Target, a polyhydroxyalkanoic acid system family protein from the Terrabacteria group: MPKSTVTVPHTLGKEEALNRLTGLLSQAKAQYGDRITDVHENWTESGGTFSFKAMNFTICGSLDVTDTDVEINGEYPWAAKPFQGTIEATLRERAERLLA

Starting design, a 94-residue minibinder: DDEDDDEILFIILTIFIRGLVKIADKLEKNEGDFDEKDLEEILKKLEKRVDEIAGKDEKLRKRAKEMYKRFYDFIKEMLREAKERKKKRKEKED

Co-folded model of the target and the binder:
Amino acid sequence: MPKSTVTVPHTLGKEEALNRLTGLLSQAKAQYGDRITDVHENWTESGGTFSFKAMNFTICGSLDVTDTDVEINGEYPWAAKPFQGTIEATLRERAERLLA
Amino acid sequence: DDEDDDEILFIILTIFIRGLVKIADKLEKNEGDFDEKDLEEILKKLEKRVDEIAGKDEKLRKRAKEMYKRFYDFIKEMLREAKERKKKRKEKED
Repeated sequence: MPKSTVTVPHTLGKEEALNRLTGLLSQAKAQYGDRITDVHENWTESGGTFSFKAMNFTICGSLDVTDTDVEINGEYPWAAKPFQGTIEATLRERAERLLA
Repeated sequence: DDEDDDEILFIILTIFIRGLVKIADKLEKNEGDFDEKDLEEILKKLEKRVDEIAGKDEKLRKRAKEMYKRFYDFIKEMLREAKERKKKRKEKED
């Protein structure tokens, strides 16, 4: 499966960055509710893992959070590979806005 | 807001992804002997759907055109690889 890694710097500290990120999937569930299913998430003090299905495609990912950076890892279907740059740019843009 | 644009872009992305899977399935079933009429029909329907969803929003249309270019370039590579595999298989059988 194709993988993306996006790292976004921040000045929030680990706890605040994590608090904002834990709302991210909940916001996505509210926004995309009819288009995603089988949502699973597991959060720790320094990150988390998540997975969901969209139109029969399984997407998996993880978050690693430090005091200065958030690393977002995602795995998605092979058919999304030509759009990897677009996916990564969108993720970076959203994370930068969230963590600003 | 940008969140509404992201949802629309997600839909457009899904259309391209489904199109790639459909073309790949046809290539596999036909051992690279793909009907160009079928390809043109798939591309035409896909382009129409994307145009309808992007509407007159120039920001969305620009993003959709970028996605289409990557989609088309990837299809060209898939077709090229399928043709090479068919050629090698034919040489082996001779």

The site on the target combines a hydrophobic patch (Met55, Phe57, Trp78, Ala79, Ala80, Pro82 and Phe83) with more polar residues, including Gln27, Gln31, Tyr32, Arg35, Arg94 and Arg97. The binder meets it with helices 1 and 3. Every structure and outcome here is computed rather than measured. Each mutant is made from the running best binder and compared with it.

What does Asp33→Asn/Met67→Leu/Ile75→Val do to the starting design?

Prediction: The combination is helpful and becomes the running best. On helix 3, Leu67 keeps methionine's contact with target Phe83 and also reaches Thr86, while binder positions 33 and 75 make no lasting target contact. The branched leucine may fit more snugly, but its share of the gain cannot be separated.

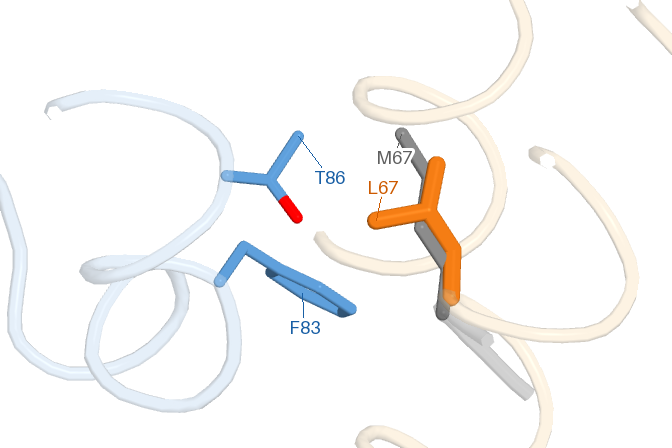
Met67→Leu beside target Phe83 and Thr86, with the old side chain gray, the new one orange and target residues blue. The close-ups each come from a single predicted structure, whose polar contacts are dashed; a bond that most other predictions lack is treated as absent in the text.

How does Asp6→Val/Ile17→Glu/Leu20→Tyr fare?

Prediction: This mutant is expected to be very harmful, and it has no reliable placement on the target. In the running best, Asp6 forms a salt bridge with target Arg94, while Ile17 and Leu20, also on helix 1, cover the hydrophobic patch around Ala79. Burying a charge at 17 could be costly, as could the lost bridge or the bulkier tyrosine.

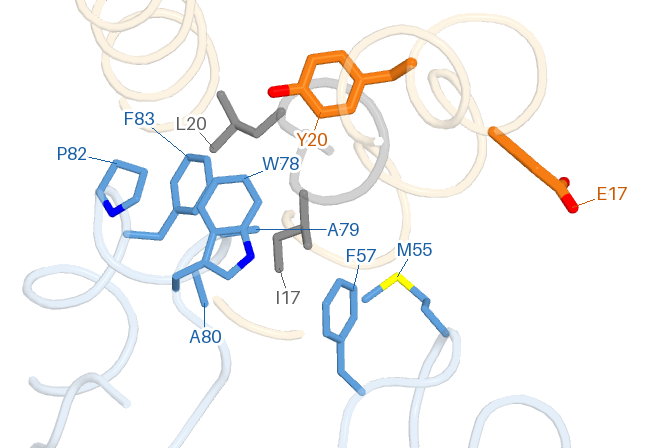
Ile17→Glu/Leu20→Tyr laid onto the earlier pose, near target Met55, Trp78, Ala79 and Phe83.

What about Ile17→Val/Leu67→Phe/Phe74→Leu?

Prediction: Great harm results, and the binding arrangement becomes uncertain. Beforehand, Ile17 and Leu67 both touch target Phe83, and Phe74 rests against target Trp78 and Pro82. All the replacements remain hydrophobic, which suggests that shape matters as well as greasiness.

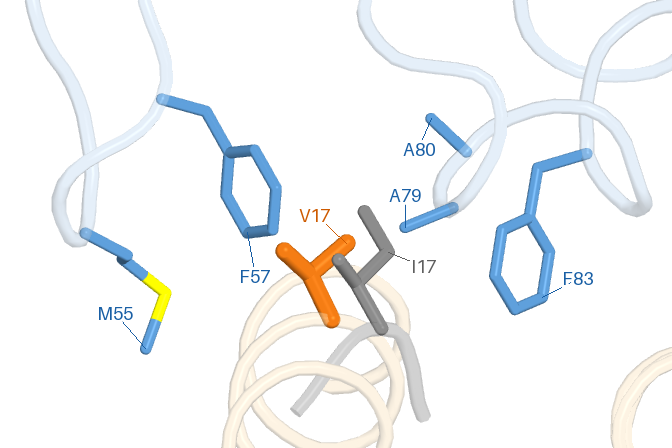
Ile17→Val among target Met55, Phe57, Ala79, Ala80 and Phe83.

What follows from Asp6→Gly/Leu13→His/Phe71→Tyr?

Prediction: These mutations are strongly harmful, leaving no dependable model of the complex. Leu13 and Phe71, both nonpolar neighbours of target Phe83, become more polar. Glycine gives up the bridge to target Arg94 and may loosen helix 1. Any of these could contribute.

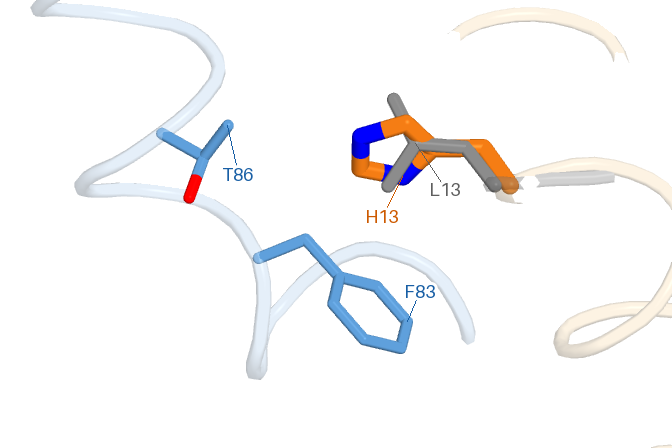
Leu13→His overlaid on the earlier pose, beside target Phe83 and Thr86.

What is the effect of Glu3→Ala?

Prediction: It is harmless but brings no gain, so Glu3 stays. This residue near the start of helix 1 makes a backbone hydrogen bond to target Gln31. Alanine makes it too, which may be why little changes.

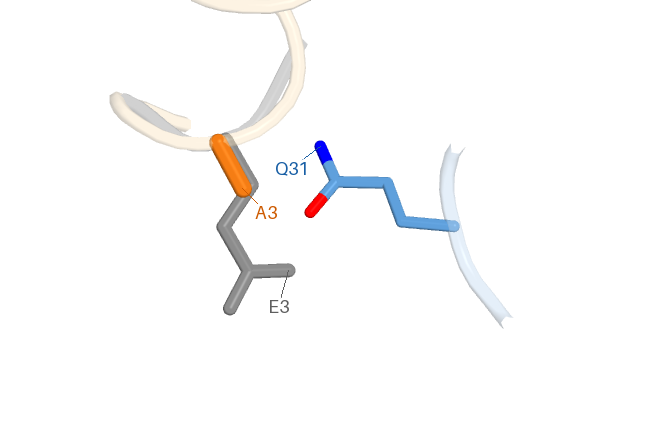
Glu3→Ala next to target Gln31.

How does Phe74→Leu do on its own?

Prediction: The single mutation is very harmful, and the binder can no longer be placed with confidence. The phenylalanine ring on helix 3 lies against target Trp78 and Pro82, both good partners for an aromatic group. Leucine seems a poor substitute in this setting, though that does not show that only a ring can serve.

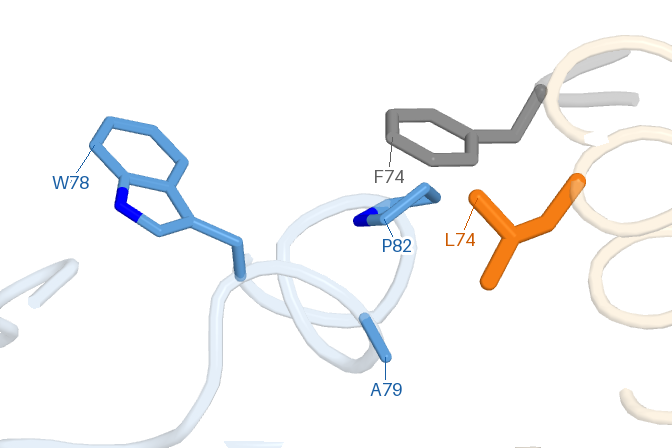
Phe74→Leu with target Trp78, Ala79 and Pro82.

What happens with Phe10→Pro/Thr14→Arg/Leu67→Asp?

Prediction: The set does severe harm, and no trustworthy pose emerges. Phe10 normally leans on target Tyr32 and Arg35, Thr14 on target Met55, and Leu67 on target Phe83 and Thr86. Proline probably disturbs helix 1, while the other mutations bring charges to largely nonpolar contacts.

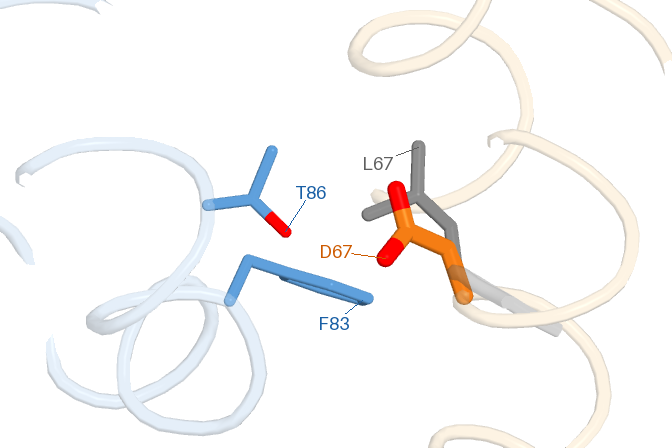
Leu67→Asp superimposed on the earlier pose, by target Phe83 and Thr86.

And Glu7→Leu?

Prediction: Leucine is helpful here and joins the running best. Glu7, on helix 1, touches target Tyr32 and forms a salt bridge with Arg35. Leu7 gives up the bridge but stays against Tyr32. A nonpolar side chain may suit that aromatic ring well enough to outweigh the lost ion pair.

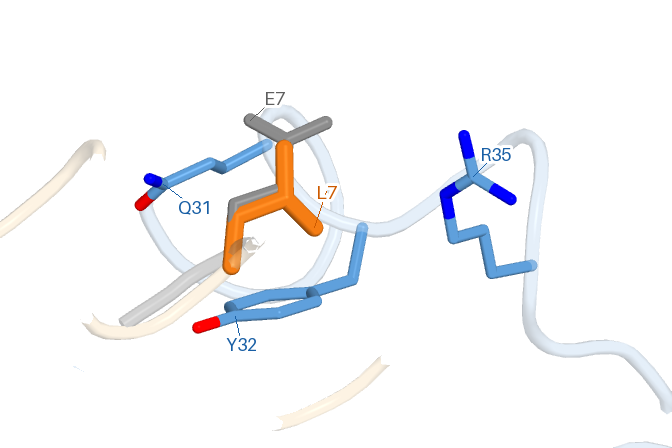
Glu7→Leu beside target Gln31, Tyr32 and Arg35.

What does Val21→Ala do?

Prediction: It is highly harmful. Val21, further along helix 1, spans target Phe57 and Trp78, whereas alanine reaches only Phe57. The smaller side chain probably fills this part of the hydrophobic patch less well.

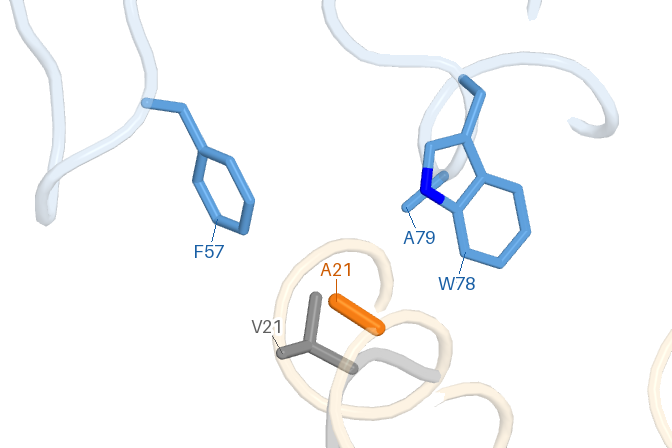
Val21→Ala near target Phe57, Trp78 and Ala79.

How does Arg18→Met/Ala24→Gly/Arg70→Asp compare?

Prediction: Together they are very harmful, and the binder's position is unresolved. In the running best, Arg18 contacts target Met55, Ala24 meets target Trp78, and Arg70 lies along target Pro82 and Phe83. Glycine removes a contacting methyl group and may weaken the helix, but no single mutation can be blamed.

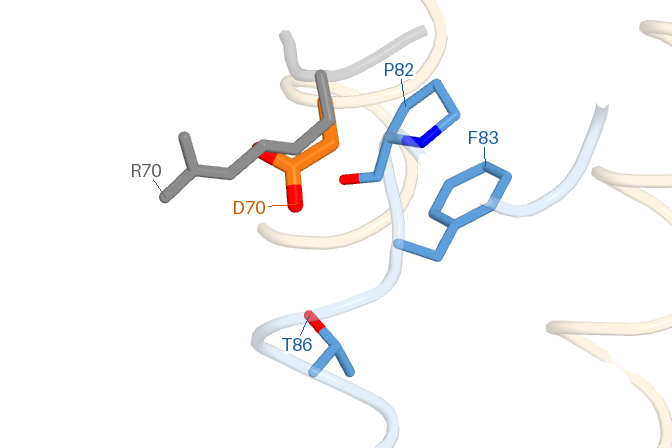
Arg70→Asp with target Pro82, Phe83 and Thr86.

What does Arg18→Met do alone?

Prediction: The mutation is harmful, so Arg18 stays. Methionine preserves the contact with target Met55 and adds one with Phe57, so the contacts do not explain the setback.

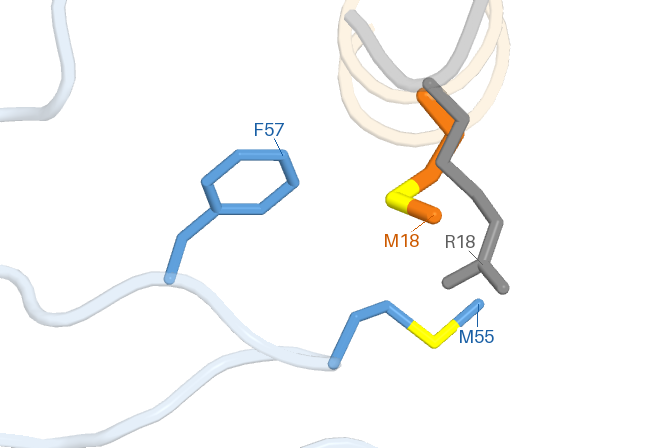
Arg18→Met beside target Met55 and Phe57.

What comes of Ile11→Asp/Thr14→Ser/Arg70→Asp?

Prediction: This mutant is very helpful and becomes the running best. Where Ile11 simply rests against target Arg35, Asp11 forms a salt bridge with it. Ser14 retains target Met55, and Asp70 retains target Phe83 but leaves Pro82. Elsewhere, binder Glu3, Phe10 and Leu13 gain packing against target Gln31, Met55 and Ile87 respectively, while Ile17 loses target Phe57 and Val21 loses target Trp78. The new charge pair is a plausible contributor, although the credit belongs to the mutations as a group.

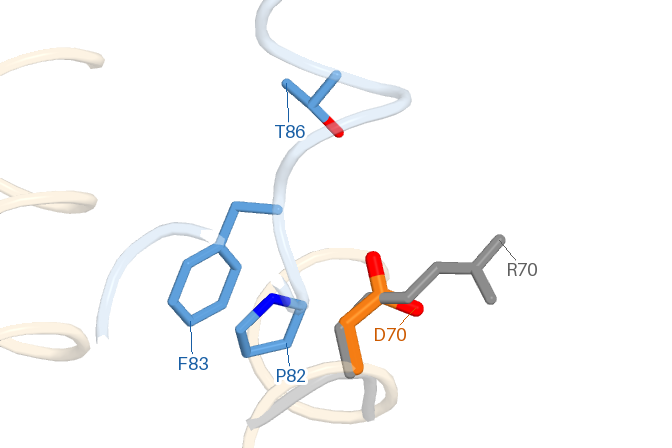
Arg70→Asp alongside target Pro82, Phe83 and Thr86.

What about Leu20→Tyr/Ala24→Leu/Phe71→His?

Prediction: The combination is strongly harmful. Tyr20 hydrogen-bonds to the backbone of target Ala79, and His71 to target Thr86. However, binder positions 20 and 24 both lose target Trp78, position 20 also loses Pro82, and other contacts rearrange. The new polar bonds apparently fail to repay the disturbed hydrophobic fit.

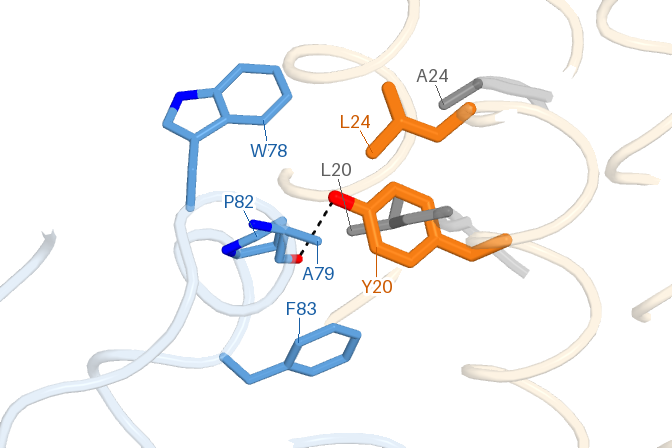
Leu20→Tyr/Ala24→Leu against target Trp78, Ala79, Pro82 and Phe83.

How does Asp2→Glu/Val21→Ala/Glu52→Lys turn out?

Prediction: Overall it is harmful. Glu2 keeps aspartate's bridge to target Arg97 and adds one to Arg94, but approaches the like-charged target Glu93. Ala21 only grazes target Phe57, which valine packs against, and position 52 on helix 2 has no stable target contact either way. Given its earlier effect alone, Val21→Ala is the likeliest cause.

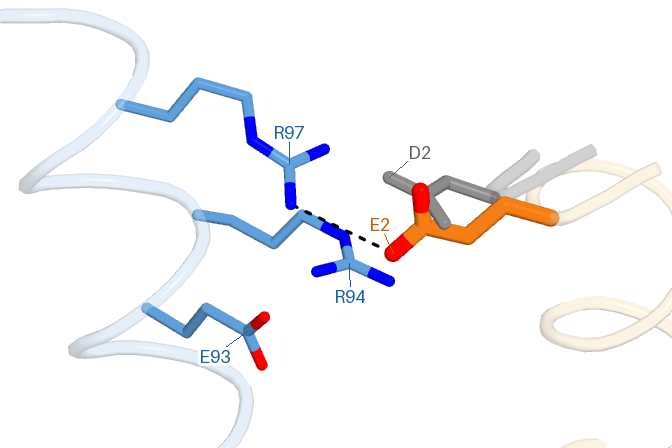
Asp2→Glu near target Glu93, Arg94 and Arg97.

What is the result of Phe10→Tyr/Arg63→Lys/Phe74→Thr?

Prediction: The set is harmless, about level with the running best, and is not carried forward. Tyr10 keeps phenylalanine's contacts, adds target Ala54 and hydrogen-bonds to the backbone of target Arg35. On helix 3, Arg63 only brushes target Glu93, whereas Lys63 forms a salt bridge with it and a hydrogen bond to Thr90. Thr74 holds target Pro82 but loses Trp78. Gains may offset that loss, or threonine may simply be better tolerated here than leucine.

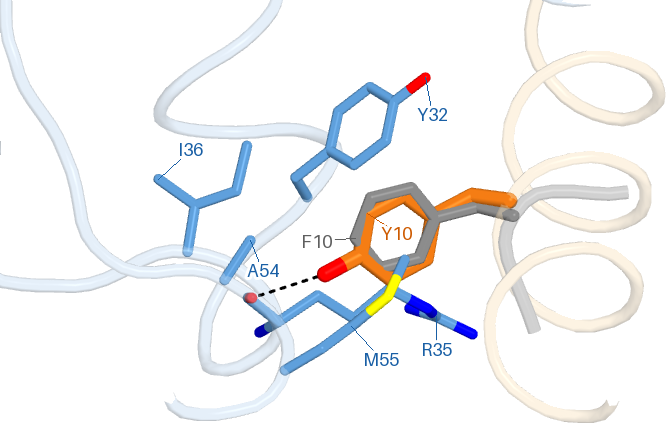
Phe10→Tyr among target Tyr32, Arg35, Ala54 and Met55.

What happens with Phe10→Leu/Leu13→Tyr/Arg18→Leu?

Prediction: A large harmful effect is expected. Leu10 loses target Met55 and Tyr13 loses target Ile87, although Leu18 meets Met55 more fully than arginine does. Other contacts vanish too, including binder Asp2's bridge to target Arg97 and binder Leu20's contact with target Phe83. Helix 1 may sit less well as a whole.

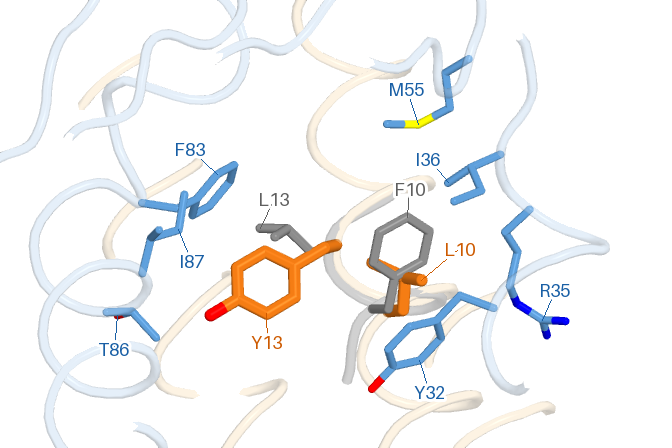
Phe10→Leu/Leu13→Tyr with target Tyr32, Arg35, Met55, Phe83 and Ile87.

How does Glu3→Arg/Asp11→Ser/Asp70→Gly fare?

Prediction: This mutant is very harmful. Arg3 keeps the backbone bond to target Gln31 but loses its packing there and the hydrogen bond to Gln27. Ser11 replaces the salt bridge to target Arg35 with a hydrogen bond, and Gly70 loses target Phe83. Removing acidic groups may be costly against an arginine-rich site, and glycine may also destabilize helix 3.

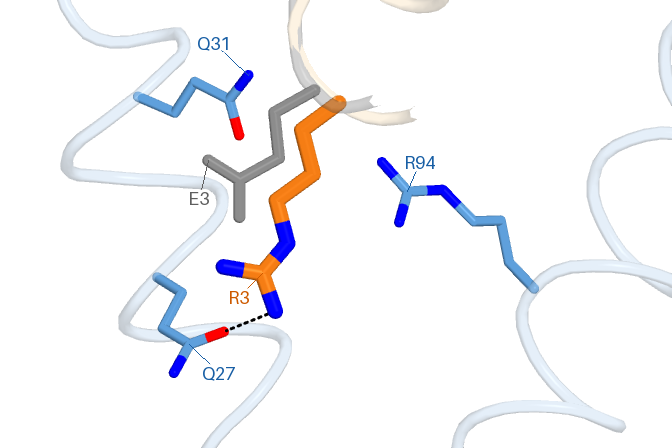
Glu3→Arg near target Gln27, Gln31 and Arg94.

Which design is best overall?

It carries Glu7→Leu/Ile11→Asp/Thr14→Ser/Asp33→Asn/Met67→Leu/Arg70→Asp/Ile75→Val. It is predicted to be far better than the start, with a confidently modelled interface.

Its sequence: DDEDDDLILFDILSIFIRGLVKIADKLEKNEGNFDEKDLEEILKKLEKRVDEIAGKDEKLRKRAKELYKDFYDFVKEMLREAKERKKKRKEKED

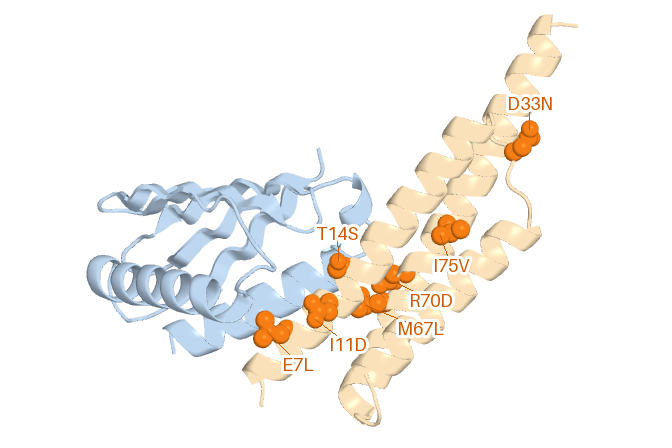
The whole final complex, with the target pale blue, the binder pale orange and side chains that differ from the start as orange spheres.

What does this target want from a binder?

The predictions favor a closely fitted hydrophobic core. Binder Leu13, Phe16, Ile17, Leu20, Leu67 and Phe71 surround target Phe83, while binder Leu20, Ala24 and Phe74 meet target Trp78. Single mutations support valine over alanine at 21, against target Phe57, as well as phenylalanine over leucine at 74 and arginine over methionine at 18.

Near target Tyr32, they favor leucine at binder position 7 and are consistent with an aromatic ring at 10. Acidic residues complete the best design, with binder Asp2, Asp6 and Asp11 pairing with target Arg97, Arg94 and Arg35 respectively.

On the less direct evidence of combined mutations, the predictions disfavor polar or charged groups in the core, proline or glycine in the contacting helices, and the removal of several acidic residues at once. Extra contacts alone do not ensure better predicted binding, especially when they come at the expense of existing packing.